The target is ribose 5-phosphate isomerase B from Actinomycetota.

Target sequence: MRIALGSDHAGYRYKELFKAALAQAGHDVTDHGAETDAVPSDYTVVSEAVARAVAEGAADRGIIVAGSGNGEAIVANKIHGVRAAVCNDMYTAEFSRRHNDANVLCLGQRATGEAVAMKVLDIWMSTSFDGGRHTARLENITALEERLKKEYS

Starting binder sequence: MSKEMRKELRKLRKQARATIRTIERLLRDLKESGASEGAIESARRLLRRAIRQFRRKRRKIIKKYS

Structure prediction before any mutation:
Amino acid sequence: MRIALGSDHAGYRYKELFKAALAQAGHDVTDHGAETDAVPSDYTVVSEAVARAVAEGAADRGIIVAGSGNGEAIVANKIHGVRAAVCNDMYTAEFSRRHNDANVLCLGQRATGEAVAMKVLDIWMSTSFDGGRHTARLENITALEERLKKEYS
Amino acid sequence: MSKEMRKELRKLRKQARATIRTIERLLRDLKESGASEGAIESARRLLRRAIRQFRRKRRKIIKKYS
Repeated sequence: MRIALGSDHAGYRYKELFKAALAQAGHDVTDHGAETDAVPSDYTVVSEAVARAVAEGAADRGIIVAGSGNGEAIVANKIHGVRAAVCNDMYTAEFSRRHNDANVLCLGQRATGEAVAMKVLDIWMSTSFDGGRHTARLENITALEERLKKEYS
Repeated sequence: MSKEMRKELRKLRKQARATIRTIERLLRDLKESGASEGAIESARRLLRRAIRQFRRKRRKIIKKYS
């Protein structure tokens, strides 16, 4: 699977762990940085880059790690067609996939222990969308995006 | 160059082009919207990184078949 991966400085260490695990599992990973945790970096630019890669079809899924997961999810969800979910535990990882067909994972390095974060990654990468009644909810989200696009154009 | 090597290189180029175009659009949009110089420089770093990753992956494929 083609994966767009990114972090700011606060998520750098877990991003490097995720990169290694995803590559070992045979995924094609594009790492958007950060390149280090030693210098503060702007989560808004890397989050937009990952979200655009998913929305434009350059990647199948995106993964963004920062301090809490919140800022990157806020940014990513501004991009039409992106469904970013903050998953700092295994339950939210599973149901972001099963019920919401989340295409961008957001995780907080400061909010999530390393062992849990690696479990979150594994669950999120291996869990399929359930379809059924959940499809209608996704259609409502798409319709909302279209209404706002039309309303503000 | 082997048939298998050419197929892998075509796949790599296609993926790299898609990624680089996405970052180029981001960079253009930031410049046109008057984003901060820090945001623009961040996007330039993303572009340079994507090009380096493409070159690294290309070398790996060539070495695999040498």

All structures and binding outcomes here are computed predictions, not measurements.

Q: The first step makes the changes Leu26Met and Ser42Gln in the binder. Leu26, in its first helix, lies against target Glu48, Ala49 and Arg52, while Ser42, in its second helix, touches target Val45. How does the pair fare?

A: The calculation favors it, and it becomes the parent sequence, the best so far and the basis for further changes. Met26 keeps the same neighbors. Gln42 still touches Val45 but also hydrogen-bonds to the backbone of target Asp42. That extra reach may explain the gain, though the two changes are not tested apart.

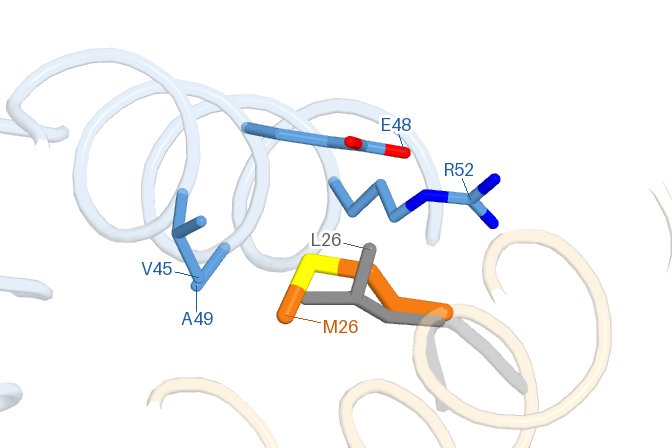
Leu26Met beside target Val45, Glu48, Ala49 and Arg52, with the old side chain gray, the new one orange and target residues blue. Each close-up shows one of several predicted models, with close polar atoms joined by dashes; the text goes by what most predictions agree on, which may be fewer bonds.

Q: What comes of Gln42Ser, Gln53His and Lys57Gln in the binder's second helix? Gln42 and Gln53 hydrogen-bond to the backbones of target Asp42 and Asp31, respectively. Lys57 forms a salt bridge with target Asp28 and a hydrogen bond to the Val29 backbone.

A: They are strongly disfavored, and the parent stays. No reliable complex is predicted. Serine at 42 was tolerated at the start, so suspicion falls more on the other changes, which remove a charge and alter the groups that meet the edge of a target strand.

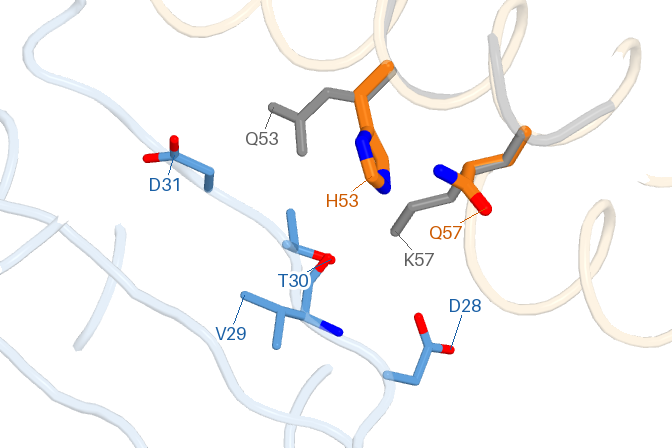
Gln53His and Lys57Gln, overlaid on the parent's pose, near target Asp28, Val29, Thr30 and Asp31.

Q: Binder Thr22 hydrogen-bonds to target Glu56, Met26 covers target Glu48, Ala49 and Arg52, and Arg49 forms salt bridges with target Asp31 and Glu35. What happens with Thr22Tyr, Met26Lys and Arg49Leu?

A: The calculation strongly disfavors the set, leaving the binder's position uncertain, and it is dropped. Leucine cannot pair with acids, lysine brings positive charge near target Arg52, and tyrosine may be too large. Any of these could contribute.

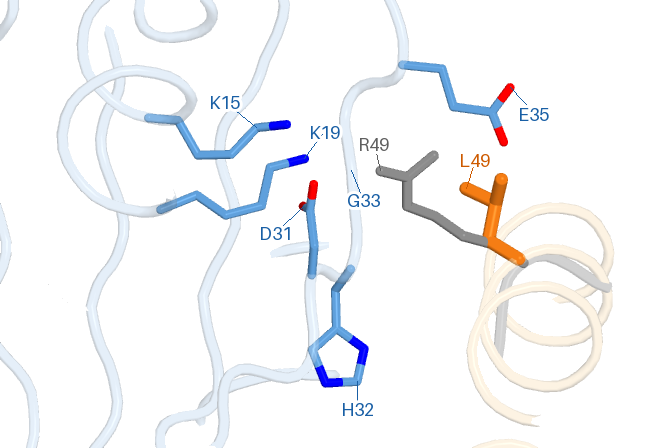
Arg49Leu, overlaid on the parent's pose, near target Lys15, Lys19, Asp31 and Glu35.

Q: Next come Asp29Glu, Leu46Thr and Arg49Lys. Binder Asp29 pairs with target Arg52, Leu46 rests on target His32, and Arg49 pairs with target Asp31 and Glu35. What is the result?

A: This step is heavily disfavored and yields no dependable pose, so the parent is unchanged. Both charges are preserved, although their reach differs. One plausible cause is that the small, polar threonine covers His32 poorly.

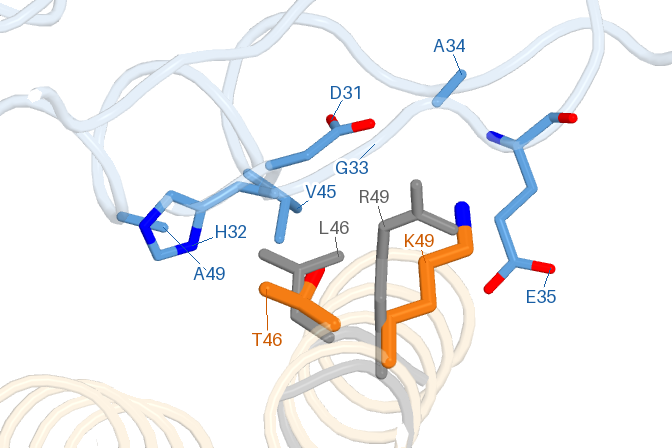
Arg49Lys and Leu46Thr, overlaid on the parent's pose, near target Asp31, His32, Glu35 and Val45.

Q: How does Arg49Lys do alongside Gln15Asn? Binder Gln15 touches target Arg2 and hydrogen-bonds to the Ala58 backbone. Arg49, besides its salt bridges, bonds to the target's Asp31 backbone and sits near the like charges of target Lys15 and Lys19.

A: The pair is favored and becomes the parent. Asn15 stays against Arg2 and now hydrogen-bonds to target Asp28 instead. Lys49 loses the backbone bond but keeps both salt bridges, and in this model lies clear of the target lysines. Reduced repulsion may help, as may the new Asn15 bond. Lysine alone is therefore unlikely to explain the previous step.

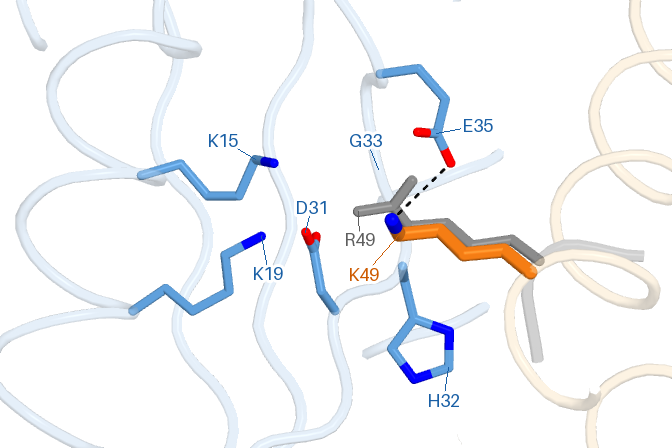
Arg49Lys among target Lys15, Lys19, Asp31 and Glu35.

Q: Binder Met26 lies on target Glu48, Ala49 and Arg52, Gln42 reaches target Asp42 and Val45, and Lys49 pairs with target Asp31 and Glu35. Where do Met26Leu, Gln42Gly and Lys49Arg lead?

A: To a design the calculation disfavors, so the parent stands. Leu26 keeps the same partners, but Gly42 loses the hydrogen bond and only grazes Val45. Arg49 regains its backbone bond while again approaching target Lys15 and Lys19. Losing the side chain at 42 is a likely cost, especially as glycine tends to weaken helices.

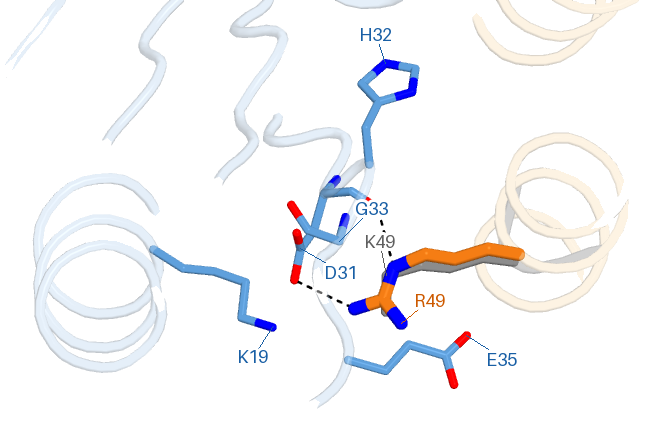
Lys49Arg beside target Lys19, Asp31, His32 and Glu35.

Q: What about Ala39Leu, Gln42Thr and Lys49Arg? Binder Ala39 just brushes target Asp42 and Val45, Gln42 bonds to the Asp42 backbone, and Lys49 holds its salt bridges to target Asp31 and Glu35.

A: These changes are disfavored and set aside. Leu39, Thr42 and Met26 all contact target Val45, but the bond to Asp42 is gone and Arg49 is near the target lysines. The extra packing apparently does not make up for this.

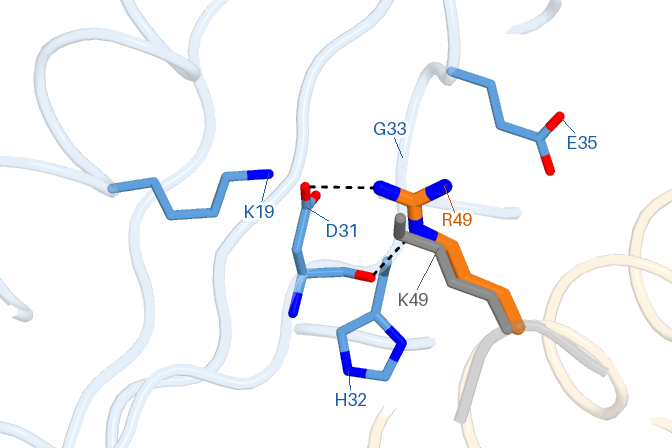
Lys49Arg with target Asp31, Gly33, Glu35 and Lys19.

Q: Binder Leu30 makes only glancing contact with target Glu48, as Ala39 does with target Asp42 and Val45. What do Leu30Ala and Ala39Asn do?

A: The calculation disfavors them, and neither is kept. Asn39 hydrogen-bonds to Asp42 and touches Val45, while Ala30 has no lasting contact with the target. These contacts do not explain the decline. Perhaps Leu30 supports the binder's own fold, or asparagine suits the helix less well than alanine.

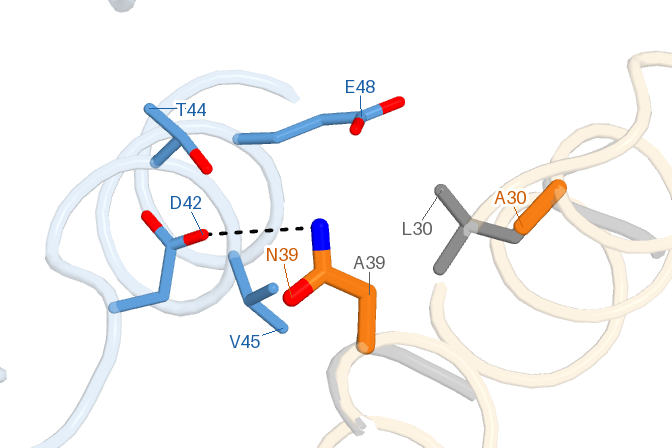
Ala39Asn and Leu30Ala near target Asp42, Thr44, Val45 and Glu48.

Q: In the binder's first helix, Ile23 sits against target His32 and Arg25 forms a salt bridge with target Glu56. How are Ile23His and Arg25Trp received?

A: They are sharply disfavored, with no trustworthy placement of the binder, and the parent remains. Tryptophan cannot supply the charge that Glu56 pairs with, and histidine puts a polar ring at a nonpolar contact. Either could be responsible.

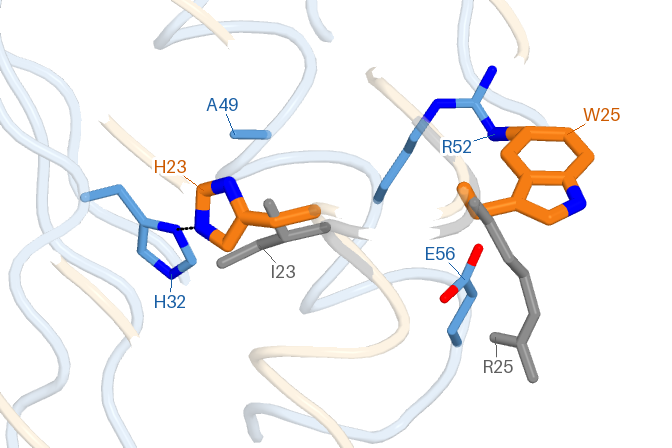
Ile23His and Arg25Trp near target His32, Ala49, Arg52 and Glu56.

Q: This step makes Thr19Met, Ile23Leu and Leu46Ile. Binder Thr19 skims target Thr30, His32 and Ala58, while Ile23 and Leu46 both lean on His32. What follows?

A: The calculation favors the trio, which is carried forward as the parent. Met19 settles against target Thr30, His32, Ala53 and Ala58. Leu23 adds target Ala49 to its contact with His32, and Ile46 extends to target Val45, Val46 and Ala49. Together they seem to fill the largely nonpolar surface between His32 and the target helix more completely, though no single change can take the credit.

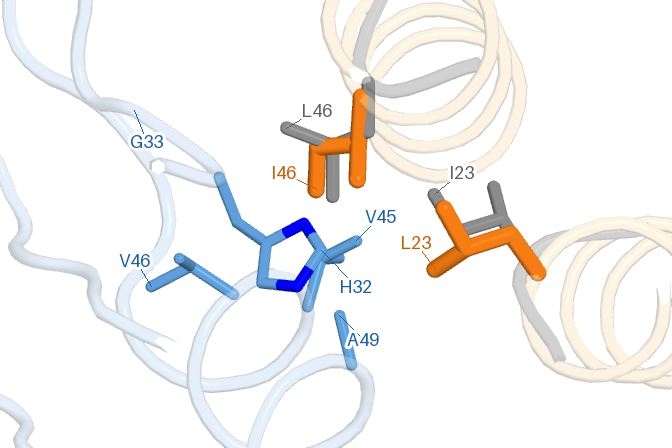
Leu46Ile and Ile23Leu beside target His32, Val45, Val46 and Ala49.

Q: Binder Ile46 now spans target His32, Val45, Val46 and Ala49, and Phe54 lightly touches target Thr30. What is the effect of Ile46Val and Phe54Leu?

A: The pair is disfavored, so the parent is retained. Val46, one carbon smaller, keeps only His32, and Leu54 makes no consistent target contact. The lost packing at 46 is the most visible explanation, but Phe54 may matter too.

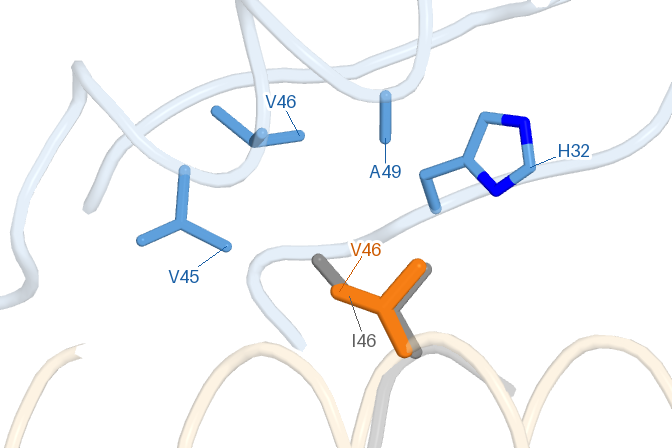
Ile46Val beside target His32, Val45, Val46 and Ala49.

Q: How do Leu23Ile, Met26Leu and Lys49Arg compare with the parent? Binder Leu23 touches target His32 and Ala49, and Met26 touches target Glu48, Ala49 and Arg52. Lys49 pairs with target Asp31 and Glu35, and in this parent lies near target Lys19.

A: The calculation is about indifferent, and the parent stays. Ile23 loses Ala49, Leu26 keeps its partners, and binder Thr22 loses its hydrogen bond to target Glu56. Arg49 gains the Asp31 backbone bond but gives up the Glu35 salt bridge. These similar residues seem broadly interchangeable here, which suggests that the earlier declines involving Arg49 owed more to other changes, such as the loss of Gln42.

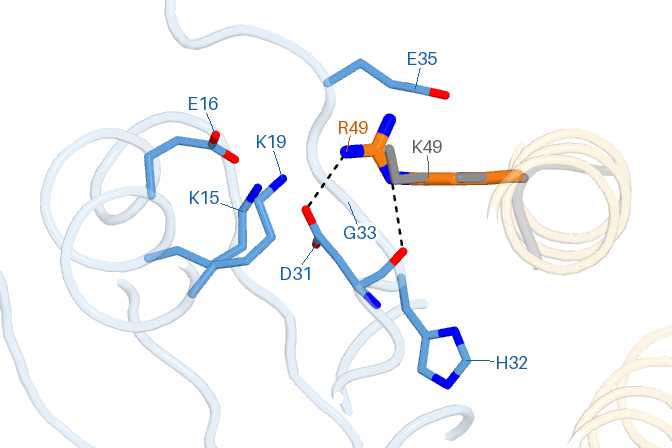
Lys49Arg among target Lys15, Lys19, Asp31, His32 and Glu35.

Q: With binder Leu23 against target His32 and Ala49, and Phe54 at the fringe of target Thr30, what do Leu23Phe and Phe54Met bring?

A: A strongly disfavored design, which has no reliable pose and is discarded. Position 23 accepts leucine or isoleucine, but designs with histidine or phenylalanine there both do badly, so a ring may not fit. Neither ring is tested alone, however.

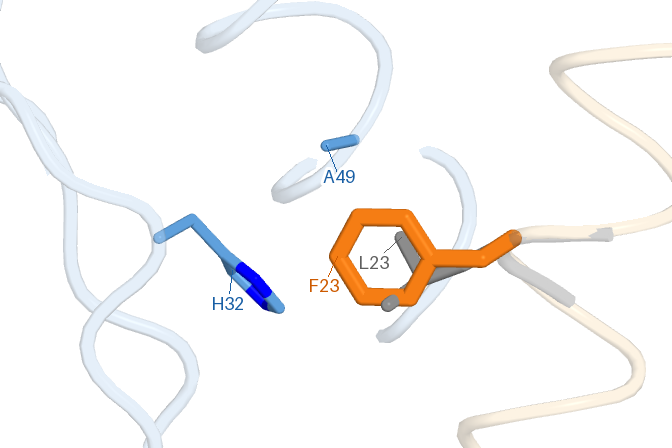
Leu23Phe, overlaid on the parent's pose, beside target His32 and Ala49.

Q: Binder Arg25 pairs with target Glu56, and Ala39 brushes target Val45. Lys57 pairs with target Asp28 and hydrogen-bonds to Val29 and Thr30. What happens with Arg25Lys, Ala39Lys and Lys57Pro?

A: The calculation strongly disfavors them and cannot place the binder with confidence, so the parent holds. Proline is the leading suspect, since it can make none of the lysine's side-chain bonds and tends to break a helix.

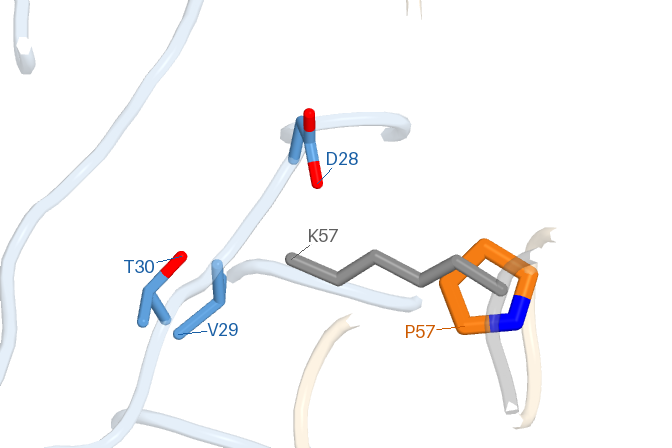
Lys57Pro, overlaid on the parent's pose, beside target Asp28, Val29 and Thr30.

Q: What of Leu23Ile, Lys49Glu and Gln53Ala? Binder Leu23 contacts target His32 and Ala49, Lys49 pairs with target Asp31 and Glu35, and Gln53 lies on target Thr30 and bonds to the Asp31 backbone.

A: The set is heavily disfavored and is not kept, with no credible complex emerging. Ile23 has been tolerated before. More likely, Glu49 is repelled by the acids that lysine attracted, while Ala53 forfeits the backbone bond.

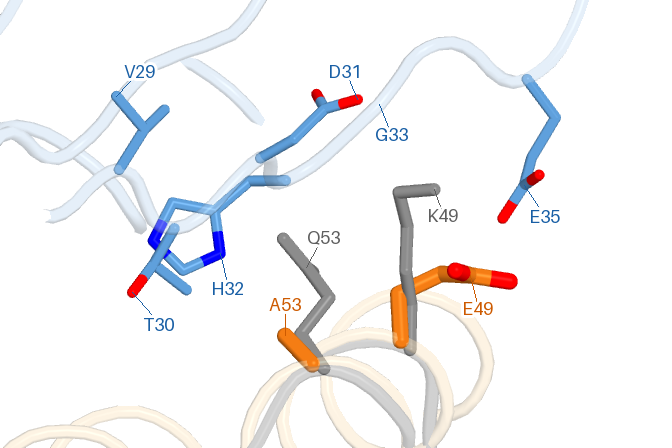
Lys49Glu and Gln53Ala, overlaid on the parent's pose, near target Thr30, Asp31, His32 and Glu35.

Q: Binder Ala18 rests on target Ala58, Met26 on target Glu48, Ala49 and Arg52, and Ala43 is just within reach of target Val45. How do Ala18Pro, Met26Ser and Ala43Gln turn out?

A: The calculation strongly disfavors them, the pose is again uncertain, and the parent is kept. Proline probably distorts the first helix, and serine may be too small and polar to cover the surface that methionine or leucine does.

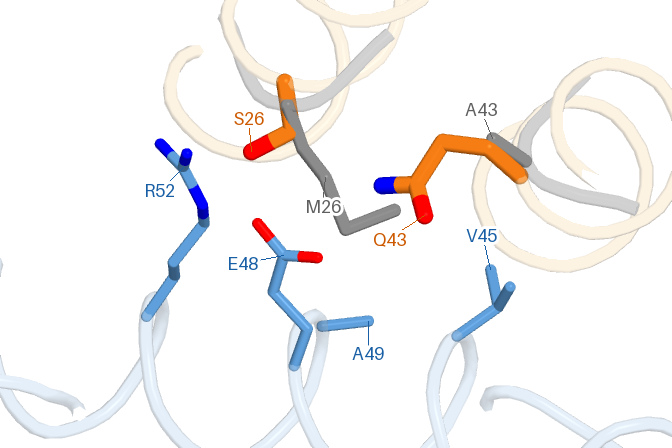
Met26Ser and Ala43Gln, overlaid on the parent's pose, near target Val45, Glu48, Ala49 and Arg52.

The best design overall is the parent formed in the tenth step. It carries Gln15Asn, Thr19Met, Ile23Leu, Leu26Met, Ser42Gln, Leu46Ile and Arg49Lys. The calculation strongly favors it over the start and predicts its interface with confidence.

Final binder sequence: MSKEMRKELRKLRKNARAMIRTLERMLRDLKESGASEGAIEQARRILRKAIRQFRRKRRKIIKKYS

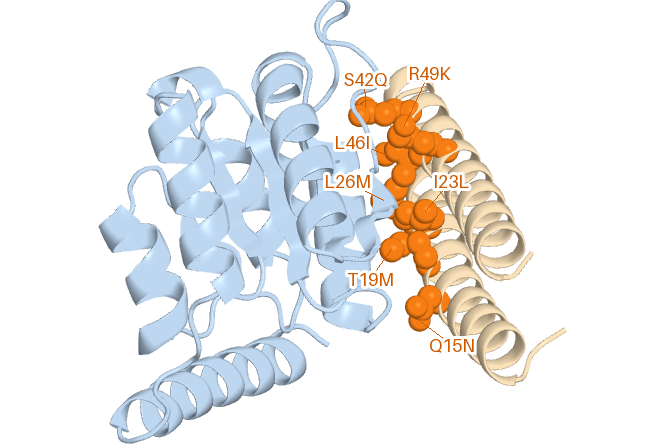
The whole final complex, with the target pale blue, the binder pale orange and side chains that differ from the start as orange spheres.

The predictions favor a binder that covers target His32 and the neighboring helix with medium-sized nonpolar side chains: methionine at binder position 19, leucine or isoleucine at 23, methionine or leucine at 26, and isoleucine at 46.

Around that center, the favored designs match the target's charges. Binder Arg25 meets target Glu56, binder Asp29 meets target Arg52, and binder Lys57 meets target Asp28. Lysine or arginine at binder position 49 faces target Asp31 and Glu35, with binder Arg52 also pairing with Glu35. Binder Gln42 and Gln53 supply hydrogen bonds to the target backbone at Asp42 and Asp31.

The predictions argue against rings at binder position 23, small side chains at 26, 42 or 46, loss of positive charge at 25, 49 or 57, and proline within either helix. Because every step combines changes, these preferences remain inferences about individual positions.